# Reshaping a nanobody against NikO

The target, the nickel import ATP-binding protein NikO: MIRHTGKIVFQLADVYFSYPLEKPVLQKVNLSIFKGERVAILGVNGSGKSTLLKMLAGLLYPERGSFFAFDTAVTEKSFSDDSFSKSYHRRIGFIFQDADVQLFCSTVEEEIAFGPLQLSLPEDQVRQRINDVIDMLEIEYLRNKTPFKLSGGEKKKVAFASILVMNPEVLILDEPTNGLDPRTQRWLVELLVNLNKAGKTLITSTHNLELVQEISDRAILLDNHEIVADSTTIEILEDIELLKRVNLVDDYYHRHAGSKHTHYHTHNY

The starting nanobody: QVQLQESGGGLVQPGGSLRLSCAASGSIRRLYLMGWYRQPPGKQREWVATIIGPGIEMYADSVKGRFAISRDNAKNTVYLQMNDLKPEDTAVYYCNAARGRDESWGQGTQVTVSS

Structure prediction before any mutation:
Amino acid sequence: MIRHTGKIVFQLADVYFSYPLEKPVLQKVNLSIFKGERVAILGVNGSGKSTLLKMLAGLLYPERGSFFAFDTAVTEKSFSDDSFSKSYHRRIGFIFQDADVQLFCSTVEEEIAFGPLQLSLPEDQVRQRINDVIDMLEIEYLRNKTPFKLSGGEKKKVAFASILVMNPEVLILDEPTNGLDPRTQRWLVELLVNLNKAGKTLITSTHNLELVQEISDRAILLDNHEIVADSTTIEILEDIELLKRVNLVDDYYHRHAGSKHTHYHTHNY
Amino acid sequence: QVQLQESGGGLVQPGGSLRLSCAASGSIRRLYLMGWYRQPPGKQREWVATIIGPGIEMYADSVKGRFAISRDNAKNTVYLQMNDLKPEDTAVYYCNAARGRDESWGQGTQVTVSS
Repeated sequence: MIRHTGKIVFQLADVYFSYPLEKPVLQKVNLSIFKGERVAILGVNGSGKSTLLKMLAGLLYPERGSFFAFDTAVTEKSFSDDSFSKSYHRRIGFIFQDADVQLFCSTVEEEIAFGPLQLSLPEDQVRQRINDVIDMLEIEYLRNKTPFKLSGGEKKKVAFASILVMNPEVLILDEPTNGLDPRTQRWLVELLVNLNKAGKTLITSTHNLELVQEISDRAILLDNHEIVADSTTIEILEDIELLKRVNLVDDYYHRHAGSKHTHYHTHNY
Repeated sequence: QVQLQESGGGLVQPGGSLRLSCAASGSIRRLYLMGWYRQPPGKQREWVATIIGPGIEMYADSVKGRFAISRDNAKNTVYLQMNDLKPEDTAVYYCNAARGRDESWGQGTQVTVSS
């Protein structure tokens, strides 16, 4: 178990959750995430990963237990206060697995401008932020294009631009490398490393075990709607029997153990 | 690669101010992140501040509200305005420029806060 003495950003205590008229999705979840951590959420599809991320993002609330974020209790009642809701969502940038859920505007420039305009910032400040983020991510060539016509990699870059322009403290990423070509995956990994060095807290769900060491130092393993392991990413990845029990790897893993590193294959491509 | 040179360090009394500058030998417009780190005596280097642009600045908790980072891309320069300095701010301050795996560091400038 990793011991951390920094400031707690998220704290879940004895949390349960189910969607209406459905079976439980989270059970007895206890989790503390600290400022500046890089945490991977691992598990097979249906294990509760996306639900956990949405709860941290303030989109879902516990049925039982307690949830604290940024030293404040997070409940459905909390979010009925417009001031609280705006403050909370401003501090968290969420990258959805499906970029089409996230991109709504007619042009890339408008997509990036949407958040800053909701802050009632002066027009010249909004323009400056858009230009700086577009320049940083090298997406000038996309500025006037329509987001839904973009490639998956381009949509991902625009989605990142739209959250970075708001300067969130925490990035929550749902399967961020899924469907991306190798160059775009490398670009994303390097961006995340640099953002964490600049103090951002990163929480990433993924089943891509080959990249998880590059984007996390701590891993949370979900199985059957519960946290079954919480330790360093390296310790989790080296526990092949645990990974087999939770169906994240199959028997082919030990056939690759002749090198310094074991190659991983996810259970459900 | 971009070459970075810090200046503006010195000796200052508690409560005082200093402005550090970081001059770059090439355009900083194409770099992802510009920032400042510091190494206190006998300790490991620690992050201080990072900037993408105005309104998109990040600060370590220990300096938030006292330090302000800025960049002037036309001059290829990044600044760190340090106010209300405390003895624990004593360190060698390093400028950093990062783009993916390409990372550049300055040689550092000494800041000493002592009464």

The site is a mostly helical patch of NikO, with the nonpolar Met136 and Ala198 set among charged and polar residues. The nanobody's CDR1 rests Leu33 on target Met136 and Asn194, while CDR2 runs from target Gln128 past Asn167 to Lys200. In CDR3, Arg99 and Glu103 form salt bridges with target Glu138 and Lys197. Framework residue Trp47 lies against target Ala198 and Gly199.

Every structure and outcome here is computed, and none is measured in an experiment. Numbering is sequential along each chain, with no antibody scheme applied. All changes are to the nanobody, and each variant is built from and compared with the reference, the best design up to that point.

1. I56N+M58Q+R101Y is predicted to bind far worse. Asn56 keeps the contact with target Asn167 but loses Arg129, and Gln58 trades packing on target Lys200 for a hydrogen bond to the Ala198 backbone. Tyr101 leaves target Glu190 for Arg38, Val193 and Glu214. The whole nanobody shifts, pulling Leu33 off target Met136 and Trp47 off Ala198 and Gly199. The new contacts apparently cannot repay that lost packing, and the starting design remains the reference.

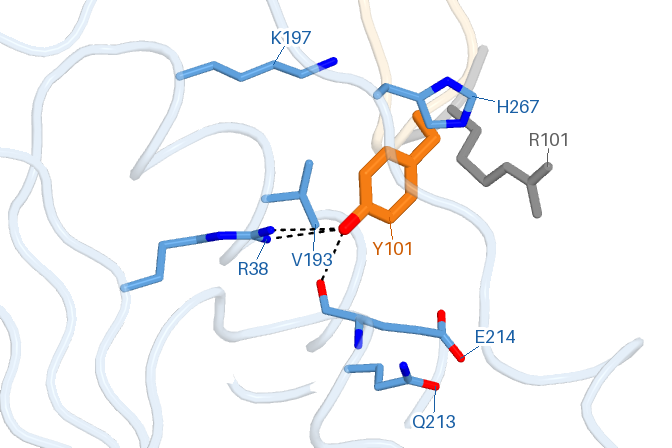
R101Y near target Arg38, Val193 and Glu214, with the old binder laid onto the new pose, the old side chain gray, the new one orange and target residues blue. The close-ups each come from a single predicted structure, whose polar contacts are dashed; a bond that most other predictions lack is treated as absent in the text.

2. With L33F+A98M, the modelled interaction gets stronger. Phe33 keeps the contacts with target Met136 and Asn194 and also reaches Leu191 and Leu195. Ala98 only grazed target Asn194, whereas Met98 packs against both Asn194 and Lys197. Although Ile52 loses touch with target Asp132, the two larger side chains probably bury more nonpolar surface. The pair goes into the new reference.

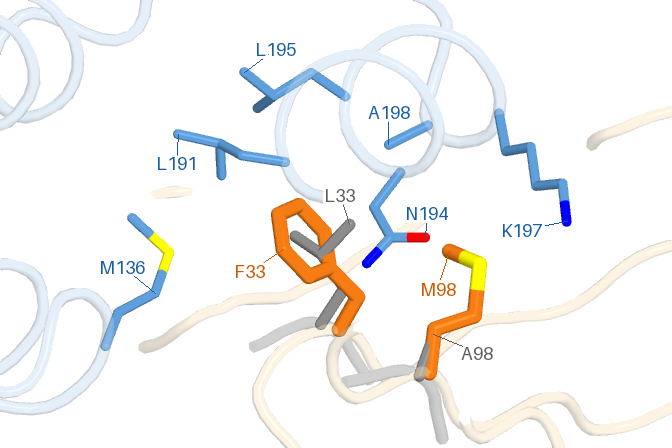
L33F and A98M with target Met136, Leu191, Asn194, Leu195 and Lys197.

3. Predicted affinity is lower for R29Y+I52V. Position 29 has no lasting target contact as either residue. Val52 still touches target Met136, but nearby Ile56 loses its packing on target Arg129. The shorter side chain may support CDR2 less well, though Tyr29 could also contribute. Neither change is kept.

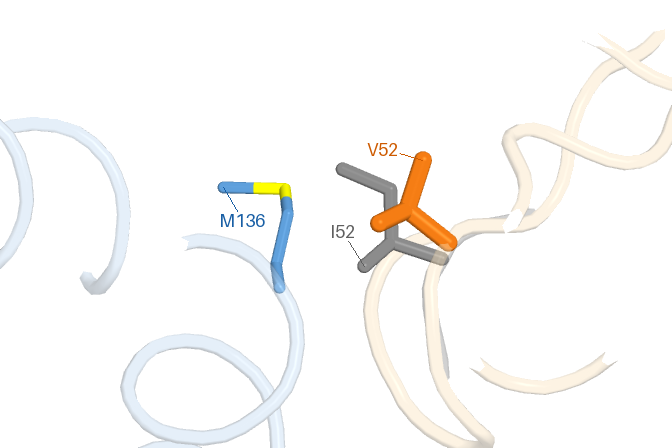
I52V beside target Met136.

4. G53W+P54L is strongly disfavored by the calculation. In the reference, Gly53 just brushes target Asp132 and Pro54 packs on target Gln128. The variant has no reliable pose, so its contacts cannot be read. Tryptophan may be too bulky where glycine lies so near the helix, or the loop may need glycine's flexibility. The reference stands.

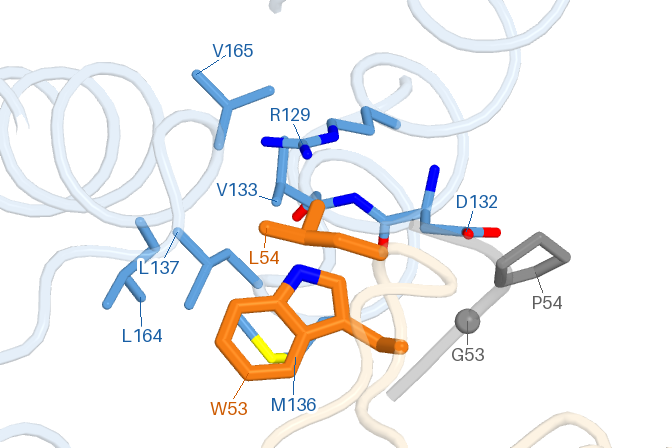
G53W and P54L laid onto the earlier design's pose, near target Arg129, Asp132, Val133 and Met136.

5. For Y59Q+M98D, predicted affinity falls sharply, and the model cannot place the nanobody with confidence. Tyr59 had no regular target contact, while Met98 packed on target Asn194 and Lys197. Aspartate offers little nonpolar surface and is costly to bury, even near a lysine. That is a plausible cause, but losing Tyr59 might also disturb the nanobody itself. Both changes are dropped.

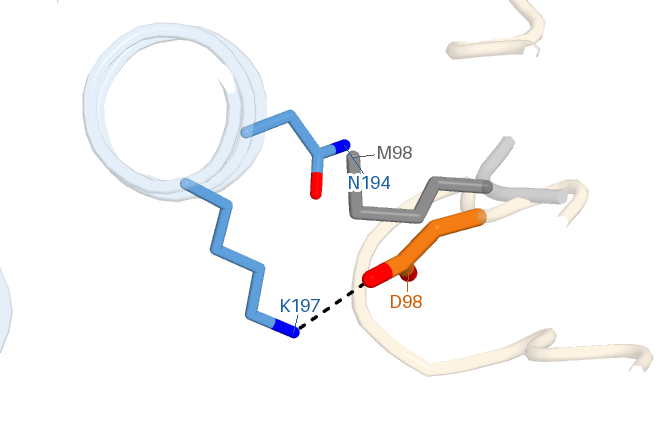
M98D with target Asn194 and Lys197.

6. The modelled interaction gets much weaker with T50P+I56T+E57H. Thr50 packed on target Ala198, Ile56 touched target Asn167, and the Glu57 backbone hydrogen-bonded to that same asparagine. No dependable pose remains. Proline could distort the strand leading into CDR2, and threonine offers less greasy surface than isoleucine, but the three effects cannot be separated. The reference is unchanged.

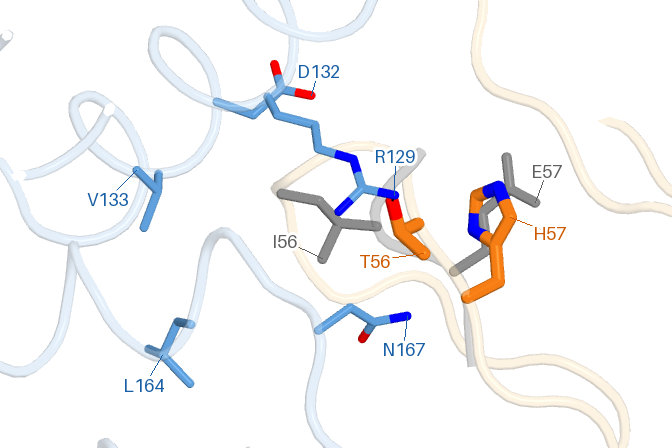
I56T and E57H near target Arg129, Leu164 and Asn167.

7. M98L is predicted to bind worse. Leucine touches the same target residues as methionine, Asn194 and Lys197, so the contacts alone do not explain the drop. The flexible, unbranched methionine may simply fit them more closely. Met98 stays.

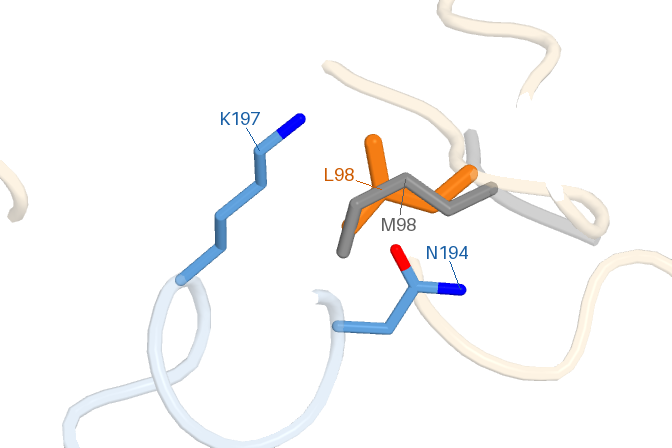
M98L against target Asn194 and Lys197.

8. R99D gives a far lower predicted affinity. Arg99 formed a salt bridge with target Glu138, while Asp99 finds no stable partner. The neighboring Gly100 also loses its backbone hydrogen bond to target Asn194. Reversing the charge beside a glutamate probably turns attraction into repulsion and unsettles CDR3. Arg99 is retained.

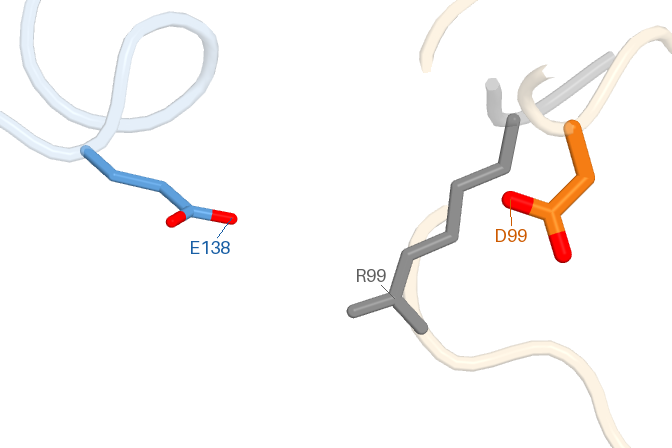
R99D and target Glu138.

9. The calculation favors R29S. Neither arginine nor serine makes a persistent target contact here, so the interface offers no direct explanation. An effect on the shape or mobility of CDR1 is possible. Ser29 joins the reference.

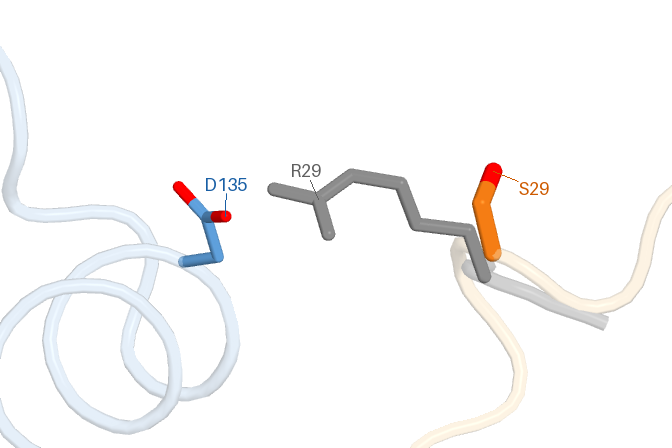
R29S with target Asp135.

10. Y32H+P54L+M58R is predicted to bind much worse, and its pose is uncertain. Previously, Tyr32 packed on target Asp135 and Met136, Pro54 on Gln128, and Met58 on Lys200. Arg58 would bring a positive charge close to that lysine, which might be unfavorable, although no change is tested alone. None of the three carries over.

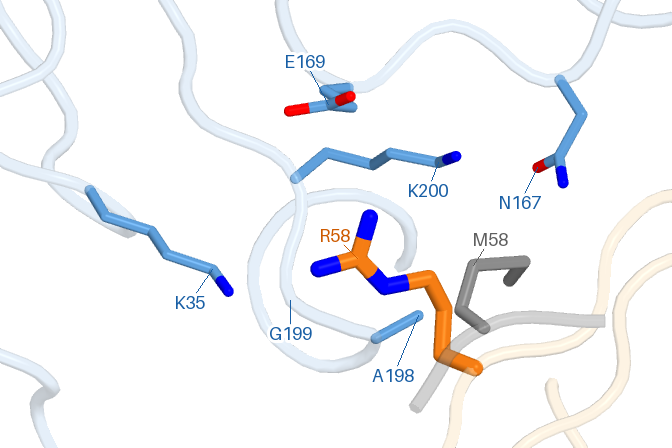
M58R near target Lys35, Asn167, Ala198 and Lys200.

11. Predicted affinity rises with P54L+G55S. Leu54 still packs on target Gln128 and adds a backbone hydrogen bond to Asp132, which proline, lacking an amide hydrogen, cannot donate. Gly55 had a backbone hydrogen bond to target Arg129. Ser55 instead uses its hydroxyl to bond to the Arg129 backbone, packs on Gln128, and bonds to Asp132 through both backbone and side chain.

   This cluster of donors around a carboxylate likely explains the gain, and both changes enter the reference. Leu54 is evidently tolerated here, which points toward its companion changes as the trouble in variants 4 and 10.

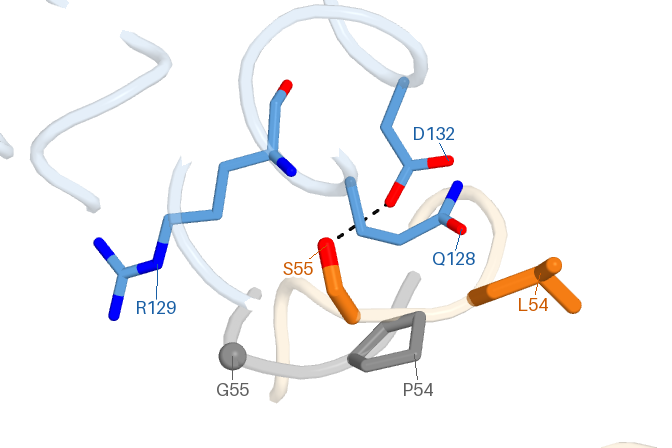
P54L and G55S with target Gln128, Arg129 and Asp132.

12. L54A leaves predicted affinity about the same. Ala54 gives up the packing on target Gln128 but keeps the backbone bond to Asp132. Elsewhere, Ser55 gains contact with target Arg129, and Asp61 loses a salt bridge to target Lys7. The backbone at position 54 seems to matter more than the size of its side chain. The reference keeps Leu54.

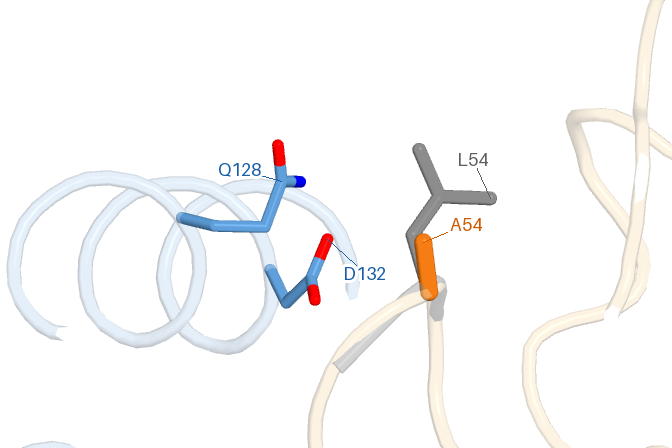
L54A beside target Gln128 and Asp132.

13. R101S is neither favored nor disfavored by the calculation. Serine touches target Glu190 as arginine did, suggesting that the long, charged side chain adds little here. Arg101 stays in place.

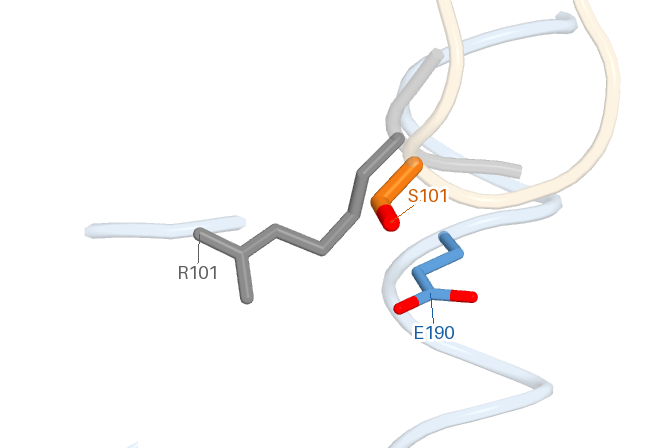
R101S and target Glu190.

14. I28L+Y32H+M34A is predicted to bind better. His32 packs on target Asp135 and Met136 just as Tyr32 did, and positions 28 and 34 make no consistent target contact before or after. Asp61 loses its salt bridge to target Lys7. These contacts do not account for the gain, which may come from how CDR1 settles. All three changes are carried forward, and the tolerance of His32 casts further suspicion on Arg58 in variant 10.

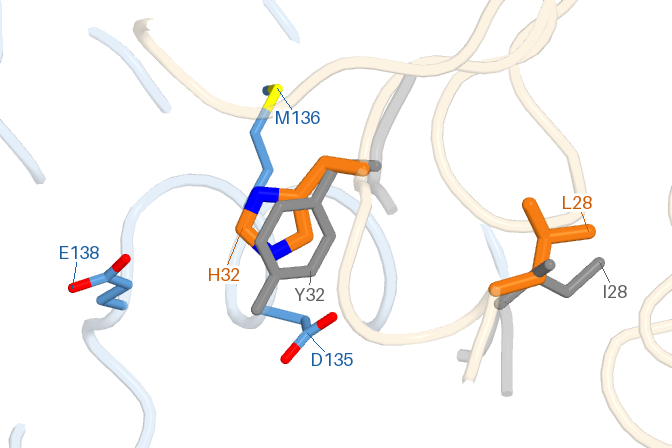
I28L and Y32H with target Asp135, Met136 and Glu138.

15. With L31F+A34L+M98L, the modelled interaction is essentially unchanged. Positions 31 and 34 stay out of steady contact with the target, Leu98 packs on target Asn194 and Lys197 as methionine did, and His32 gains a contact with target Glu138. Since M98L alone was disfavored in variant 7, the CDR1 changes may offset its cost, or the cost may depend on the surrounding sequence. The reference holds.

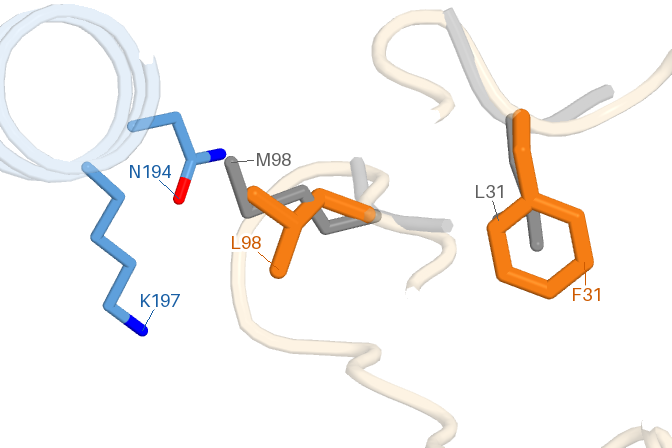
L31F and M98L with target Asn194 and Lys197.

The best design overall is variant 14: QVQLQESGGGLVQPGGSLRLSCAASGSLSRLHFAGWYRQPPGKQREWVATIIGLSIEMYADSVKGRFAISRDNAKNTVYLQMNDLKPEDTAVYYCNAMRGRDESWGQGTQVTVSS

It carries I28L+R29S+Y32H+L33F+M34A+P54L+G55S+A98M. Its interface is modelled with confidence, and it is predicted to bind far better than the starting nanobody.

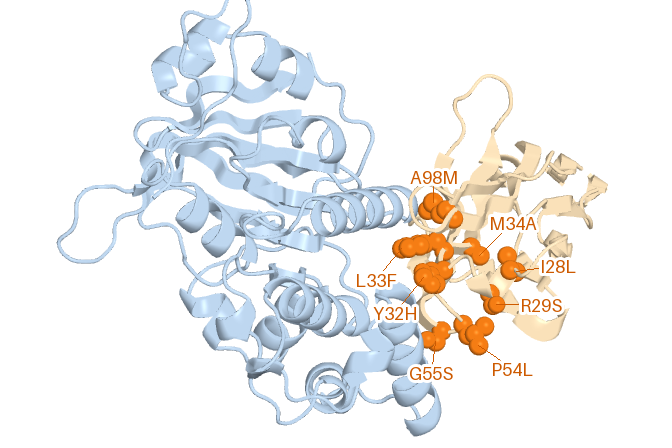
The final complex, with NikO pale blue, the nanobody pale orange and side chains that differ from the start as orange spheres.

The predictions favor a binder with a nonpolar core and well-matched polar edges. In the core, that means Phe33 against target Met136, Leu191 and Leu195, together with Met98 across target Asn194 and Lys197. Trp47, Thr50 and Met58 cover the surface around target Ala198. At one edge, a backbone amide at position 54 and Ser55 supply hydrogen bonds to target Asp132. At another, Arg99 pairs with target Glu138, the clearest single requirement, while Glu103 pairs with target Lys197. Side-chain size looks less important at 54 and 101, and CDR1 residues outside the interface can still matter, as Ser29 shows.

The calculation argues most directly against aspartate at 99 and, less consistently, leucine at 98. Other warnings come only from combined changes: bulk at 53, proline at 50, a shorter residue at 52, polar replacements at 56 or 58, and a negative charge at 98.